Interviewer: How does an antibody grip a surface where aromatic and aliphatic side chains sit right beside amides and acids? That is the problem posed by this site on DNA-damage-inducible protein I from Enterobacterales.

The target sequence is: MRVEILFSKQSKVSDSLFPILEHELRKKIIPDYPDMQFRIGFSSMNSIQVTGVKDETKHDHIMELIQNVWEDDAWLQTDEEGS

The starting antibody Fv is: VH: QITLKESGPTLVKPTQTLTLTCTFSGFSIHNILIEVSWIRQPPGKALEWLASIWIPGITDNNPSLKSRLTVTKDTSKNQVVLTMTNMDPVDTATYYCARVRYDDDGVDGIDIWGQGTLVTVSS VL: DIQMTQSPSSLSTSVGDRVTITCRASQDISNYLAWYQQKPGKAPKLLIYAASSLQSGVASRFSGSGSGTDFTFTISSLQPEDVATYFCQQLDDSPMTFGQGTKLEIK

Modelled complex:
Amino acid sequence: MRVEILFSKQSKVSDSLFPILEHELRKKIIPDYPDMQFRIGFSSMNSIQVTGVKDETKHDHIMELIQNVWEDDAWLQTDEEGS
Amino acid sequence: QITLKESGPTLVKPTQTLTLTCTFSGFSIHNILIEVSWIRQPPGKALEWLASIWIPGITDNNPSLKSRLTVTKDTSKNQVVLTMTNMDPVDTATYYCARVRYDDDGVDGIDIWGQGTLVTVSS
Amino acid sequence: DIQMTQSPSSLSTSVGDRVTITCRASQDISNYLAWYQQKPGKAPKLLIYAASSLQSGVASRFSGSGSGTDFTFTISSLQPEDVATYFCQQLDDSPMTFGQGTKLEIK
Repeated sequence: MRVEILFSKQSKVSDSLFPILEHELRKKIIPDYPDMQFRIGFSSMNSIQVTGVKDETKHDHIMELIQNVWEDDAWLQTDEEGS
Repeated sequence: QITLKESGPTLVKPTQTLTLTCTFSGFSIHNILIEVSWIRQPPGKALEWLASIWIPGITDNNPSLKSRLTVTKDTSKNQVVLTMTNMDPVDTATYYCARVRYDDDGVDGIDIWGQGTLVTVSS
Repeated sequence: DIQMTQSPSSLSTSVGDRVTITCRASQDISNYLAWYQQKPGKAPKLLIYAASSLQSGVASRFSGSGSGTDFTFTISSLQPEDVATYFCQQLDDSPMTFGQGTKLEIK
């Protein structure tokens, strides 16, 4: 099972956000899917993929958990104090 | 049912800044499956991608226009805003906002388009 | 940037005829290609995605094929309502780019 979230290399997203996003995703997903693997990084285009999940109900649940992290944008608003 | 509606001025003078707003109905743009693009089409010519926004505050801009474009996402209003500076008559076009669709194999295409708004740049 | 070269630029043919339109990408884009229909005064409509997948609600007379750099869009039997301009688009690399379009008319 793998969650992959990739950002376009031409986007202005900072790669310092990637560990923070992965941390929030792990908090939501690992309790129900302890074997989940994560890849957060850059690519030529934006993309999101959930692979290695054949059960459609599990796939939909994982997408819902990802959506919950996306809706709670605290990971984007990480305090950059002292930068 | 998801709909997109562009709003803003239809006539702009050269050098002025264009601001267009895309309003979503029927779906929240605070959604990981929603990437919003701005695309323009000069009369009788090809479509040109301008910019996309996937997460708030982070945009992907066409390099040919990069310094002229700003795209913001206001999730509380369910709106995406395009700002384009230093307008010129060559920028006369129909401007569309659009949803880019993803599936578990990657990006599919633009499955929902706004109706478009014609912006004329003229003295 | 990936250039999309579409051929022909215009086409006039008869109802019931098979229509073929091609797009050529300046580099390998795998299957990250979409086809759109645009009628005058209207926004484009997605017909084909991932080079060959038919969009929901689109008539089965429309089809797409190809991968890599050479792509084909086909209307198996032209209908009067198919009069439009058709565009390809690559979604493999930013900036997303479109073909210049093919204007399809009925004789």

Designer: All structures and binding effects here are computed judgments of a modelled interface, not measurements. Numbering is sequential along each chain, and each mutant is built from and compared with the reference, the best design so far.

Interviewer: What does heavy-chain W54→F do in CDR-H2?

Designer: Predicted binding is weaker. The tryptophan rests against target I5, F7, N46, I48 and W70, a mostly hydrophobic patch. The mutant has no reliable pose, but a smaller ring plausibly covers less of that surface.

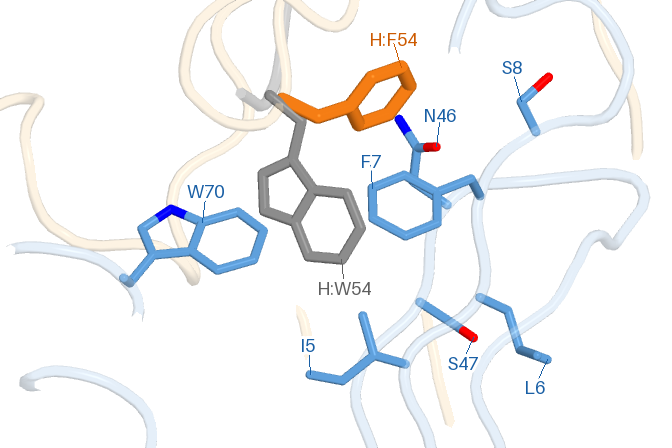
Heavy-chain W54→F near target I5, F7 and W70, with the old side chain gray, the new one orange and target residues blue. The close-ups each come from a single predicted structure, whose polar contacts are dashed; some don't hold up in repeat predictions, and the text doesn't count them.

Interviewer: And heavy-chain H30→Y with light-chain P95→S?

Designer: The pair is predicted to be damaging. H30, in CDR-H1, touches target E71 and hydrogen-bonds through its backbone to Q67. P95 makes no lasting target contact, though a proline may shape CDR-L3. The new contacts are uncertain, and this mutant cannot separate the two mutations.

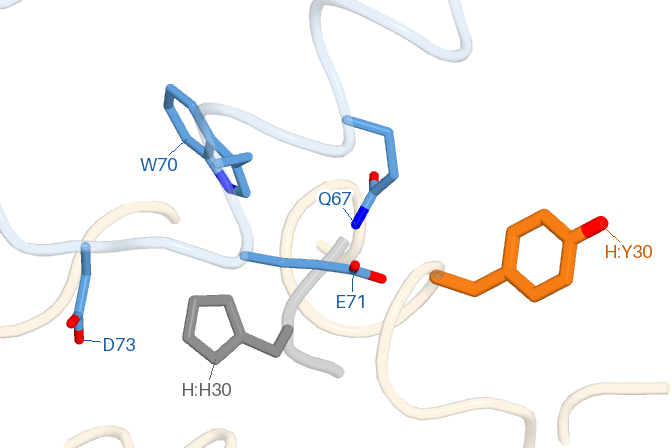
Heavy-chain H30→Y beside target Q67 and E71.

Interviewer: What about heavy-chain H30→R with I32→Y?

Designer: The modelled interface deteriorates. I32, also in CDR-H1, nestles against target I48 and W70 while its backbone bonds to Q67. A tyrosine hydroxyl may be awkward there, but no dependable pose emerges, and the arginine could also matter.

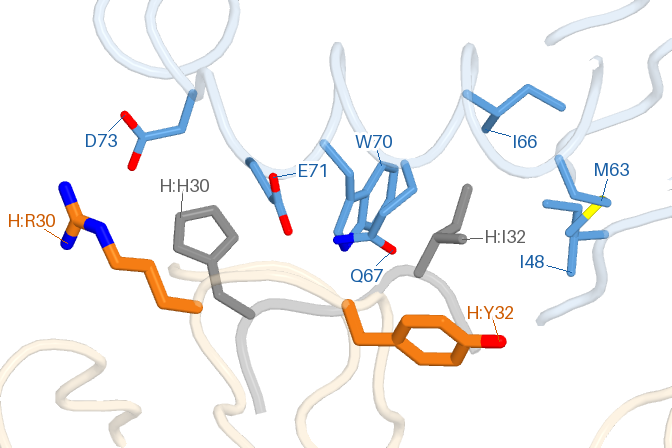
Heavy-chain H30→R and I32→Y with target I48, Q67, W70 and E71.

Interviewer: Suppose heavy-chain W54→F comes with light-chain D92→N?

Designer: Predicted binding is again weaker. D92, in CDR-L3, bonds to target S44 through its backbone, which asparagine could do in principle. The new geometry is unresolved, but removing that charge does not rescue the phenylalanine.

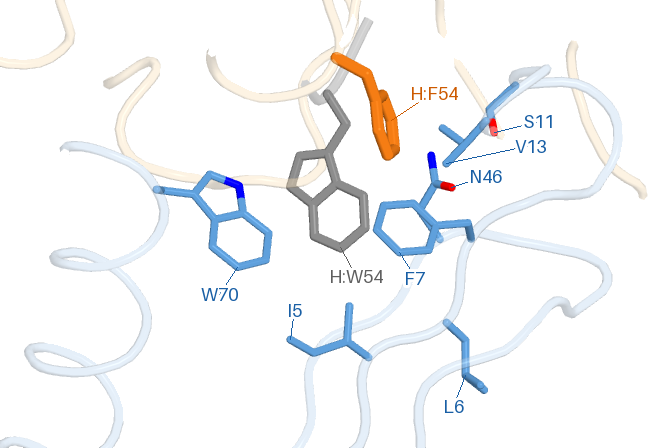
Heavy-chain W54→F among target I5, F7, V13 and W70.

Interviewer: How does heavy-chain I32→R fare?

Designer: It is predicted to be damaging. The arginine cannot be placed with confidence, but bringing a charge to where isoleucine meets target I48 and W70 is probably costly.

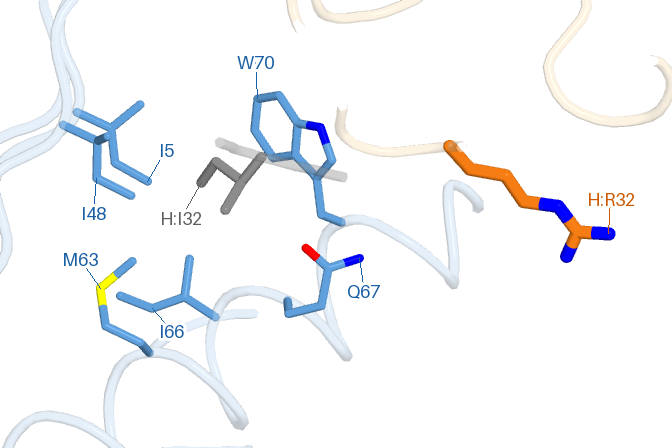
Heavy-chain I32→R near target I48, I66 and W70.

Interviewer: And heavy-chain H30→Y alone?

Designer: It is predicted to be tolerated, with about the same result, so the reference stays. Tyrosine keeps the backbone bond to target Q67 and the contact with E71. The earlier loss therefore seems to come from light-chain P95→S or from the combination.

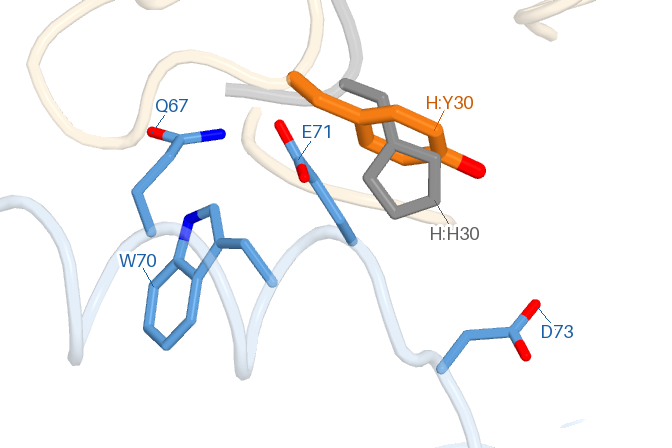
Heavy-chain H30→Y with target Q67, W70 and E71.

Interviewer: What happens with light-chain M96→F?

Designer: The modelled interface deteriorates. This CDR-L3 methionine leans on target M45. A rigid ring may fit less easily than a flexible chain, although no trustworthy pose confirms it.

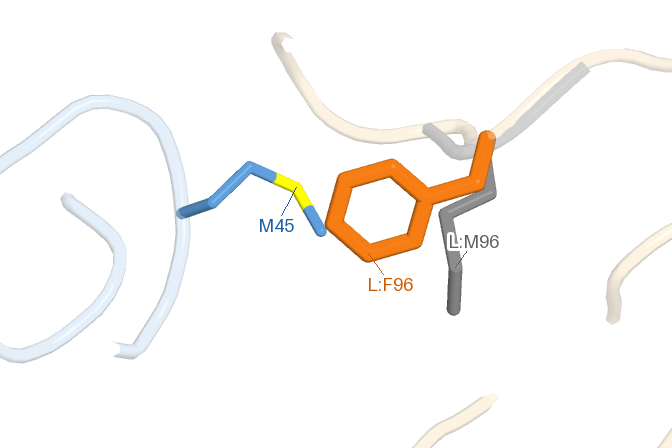
Light-chain M96→F beside target M45.

Interviewer: What of heavy-chain N31→A with I32→Y?

Designer: Predicted binding is weaker, and the pose is uncertain. N31 only grazes target Q67 and W70, whereas I32 sits against I48 and W70. Both mutants carrying Y32 lose ground, which casts suspicion on it without isolating it.

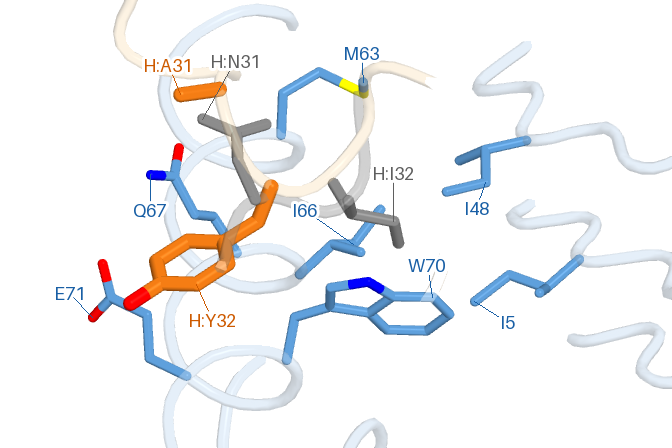
Heavy-chain N31→A and I32→Y near target I48, Q67 and W70.

Interviewer: And heavy-chain W54→L with D103→I?

Designer: Together they are predicted to be damaging. D103, in CDR-H3, merely brushes target I48, so losing the tryptophan's broad contact is the likelier cause. That remains an inference, as neither new side chain is reliably located.

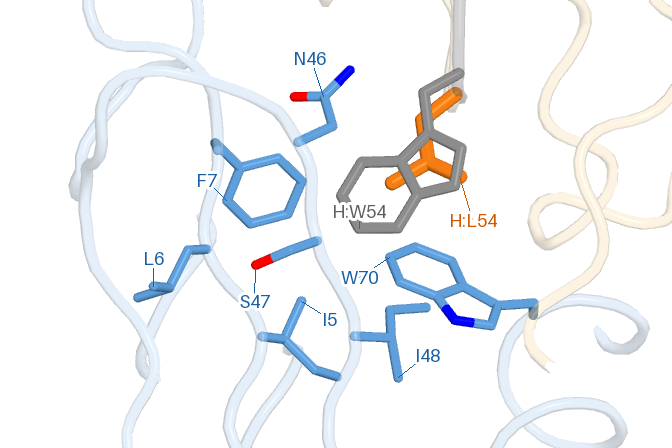
Heavy-chain W54→L with target I5, F7, I48 and W70.

Interviewer: What about heavy-chain E35→Q with Y102→M?

Designer: Predicted binding is far stronger, and this becomes the reference. E35, in CDR-H1, hardly reaches target N46, but glutamine lies against it and forms a hydrogen bond. A neutral amide may be easier to bury there than a carboxylate. In CDR-H3, Y102 contacts target N46 and S47 and bonds to the N46 backbone, while methionine only skims them. The contacts point toward glutamine, but the credit belongs to the pair.

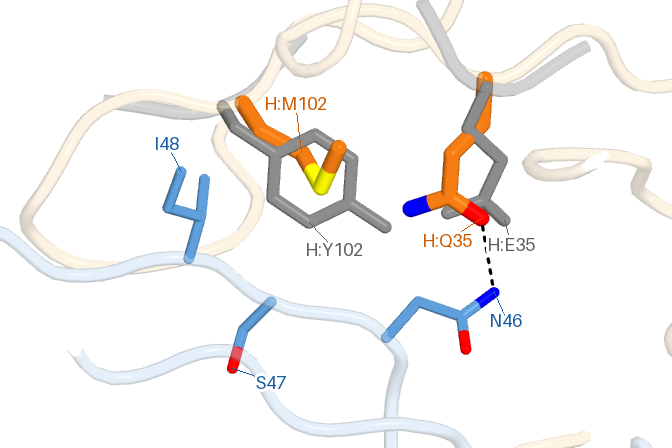
Heavy-chain E35→Q and Y102→M beside target N46, S47 and I48.

Interviewer: On that background, what does heavy-chain I32→F do?

Designer: The modelled interface improves, and the mutation is carried forward. Phenylalanine retains target I48, W70 and the backbone bond to Q67, and adds packing against helical M63, I66 and Q67, apparently filling hydrophobic space. Heavy-chain D104 also gains a backbone-to-backbone bond with target V50 and contact with M63.

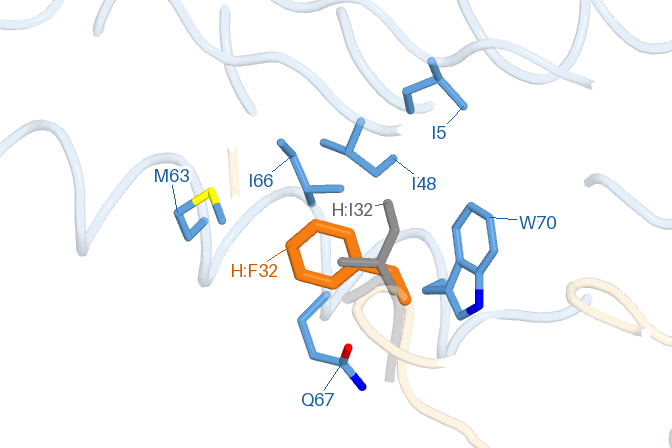
Heavy-chain I32→F among target I48, M63, I66 and W70.

Interviewer: How about heavy-chain H30→E with light-chain S94→N?

Designer: Predicted binding is weaker. In this reference H30 also bonds to the backbone of target W70. Glutamate loses that bond and sits near target E71, where repulsion is likely. Light-chain N94 trades a backbone bond with target S44 for one with Q10 and touches M45, while heavy-chain D104 loses its hold on target V50. Either mutation could be responsible.

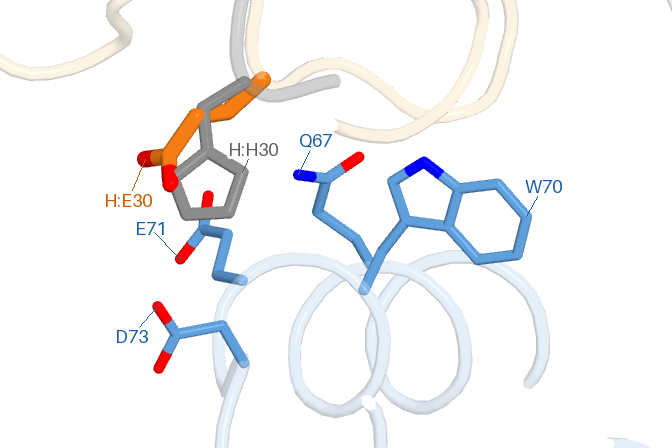
Heavy-chain H30→E near target W70, E71 and D73.

Interviewer: And heavy-chain F32→W with I55→M?

Designer: This pair is predicted to be damaging. Tryptophan reaches the same target residues as phenylalanine. In CDR-H2, however, I55 contacts target F7, W70, W75 and L76, and methionine keeps only W70. That thinner packing may explain the loss, though the larger ring could contribute.

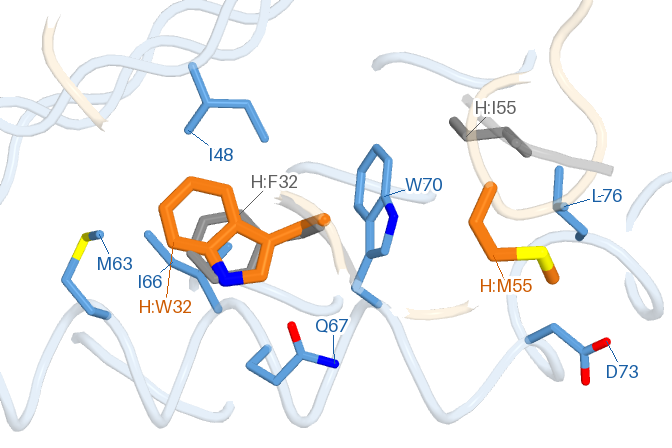
Heavy-chain F32→W and I55→M with target I48, M63, W70 and L76.

Interviewer: What follows from heavy-chain W54→T with light-chain L91→V?

Designer: The modelled interface deteriorates sharply, leaving no credible pose. L91, in CDR-L3, has only glancing contact with target M45. The main cost is probably that small, polar threonine cannot replace an indole across target I5, F7 and W70.

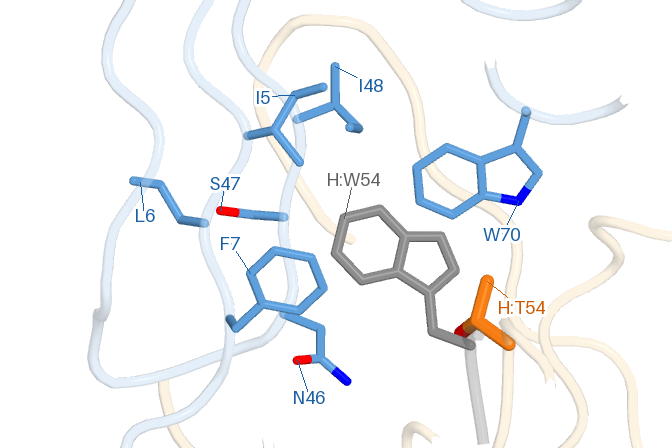
Heavy-chain W54→T near target I5, F7 and W70.

Interviewer: And heavy-chain F32→I with I55→R?

Designer: The combination is predicted to be highly advantageous and becomes the reference. Arginine forms a salt bridge with target D73 and hydrogen-bonds to the backbones of W70 and D72, while still lying against W70 and L76. Heavy-chain I58 picks up target F7 and W75, which position 55 gives up. The restored I32 touches target I5, I48 and W70 and keeps its bond to Q67, but loses M63 and I66. Since phenylalanine outranks isoleucine in the earlier comparison, arginine probably drives the gain, though no mutant isolates it.

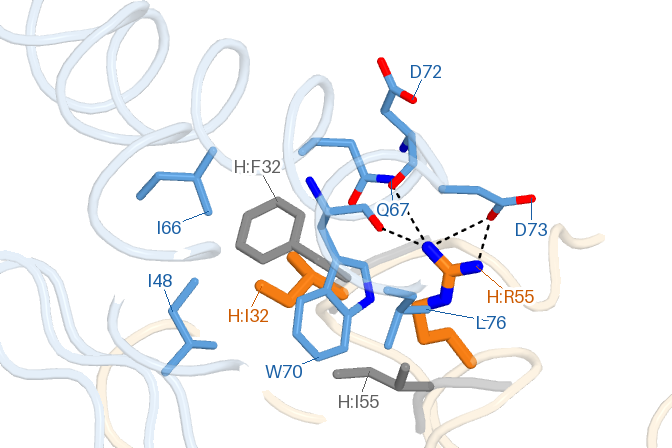
Heavy-chain F32→I and I55→R with target I48, W70, D72 and D73.

Interviewer: What about heavy-chain N31→S with G106→F?

Designer: Predicted binding is far weaker. Serine grazes target Q67 and W70 just as asparagine does. G106, in CDR-H3, lightly touches target I48, and phenylalanine finds no stable partner. Heavy-chain R55 loses its bond to target D72, but other contacts appear, so these shifts do not explain so large a drop. The loop may need glycine's small size or flexibility.

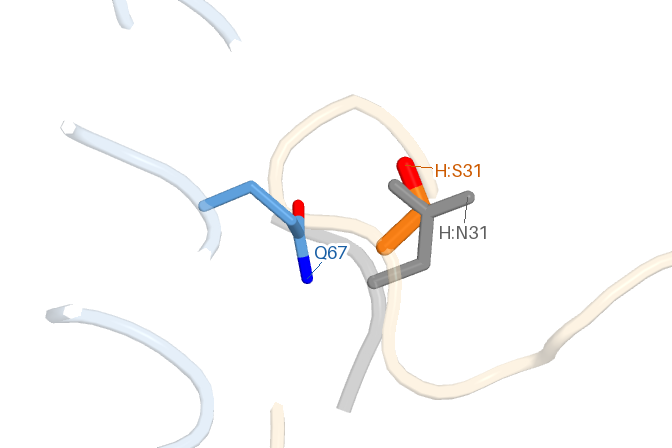
Heavy-chain N31→S beside target Q67.

Interviewer: Which design ranks highest overall?

Designer: The one carrying heavy-chain E35→Q, I55→R and Y102→M, with predicted binding far stronger than at the start. Its sequence is: VH: QITLKESGPTLVKPTQTLTLTCTFSGFSIHNILIQVSWIRQPPGKALEWLASIWRPGITDNNPSLKSRLTVTKDTSKNQVVLTMTNMDPVDTATYYCARVRMDDDGVDGIDIWGQGTLVTVSS VL: DIQMTQSPSSLSTSVGDRVTITCRASQDISNYLAWYQQKPGKAPKLLIYAASSLQSGVASRFSGSGSGTDFTFTISSLQPEDVATYFCQQLDDSPMTFGQGTKLEIK

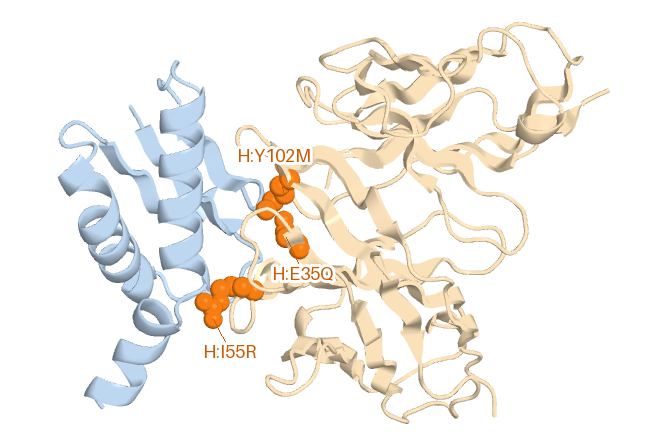
The whole final complex, with the target pale blue, the binder pale orange and side chains that differ from the start as orange spheres.

Interviewer: So what does this target want from a binder?

Designer: The predictions favor a hydrophobic centre with matched polar partners around it. On the heavy chain, that means tryptophan at 54 against target I5, F7 and W70, and isoleucine or phenylalanine at 32 against target I48 and W70. They also favor heavy-chain R55 facing target D73 and heavy-chain Q35 facing target N46, although R55 arrives together with I32, and Q35 with M102. Backbone hydrogen bonds complete the modelled grip, from heavy-chain H30 and I32 to target Q67, heavy-chain D104 to target V50, and light-chain D92 and S94 to target S44.

The predictions argue against a smaller residue at heavy-chain 54, arginine at heavy-chain 32 and phenylalanine at light-chain 96. More tentatively, because the evidence comes from paired mutations, they favor keeping heavy-chain G106 and light-chain P95, and avoiding tyrosine at heavy-chain 32 or an acid at heavy-chain 30, next to target E71.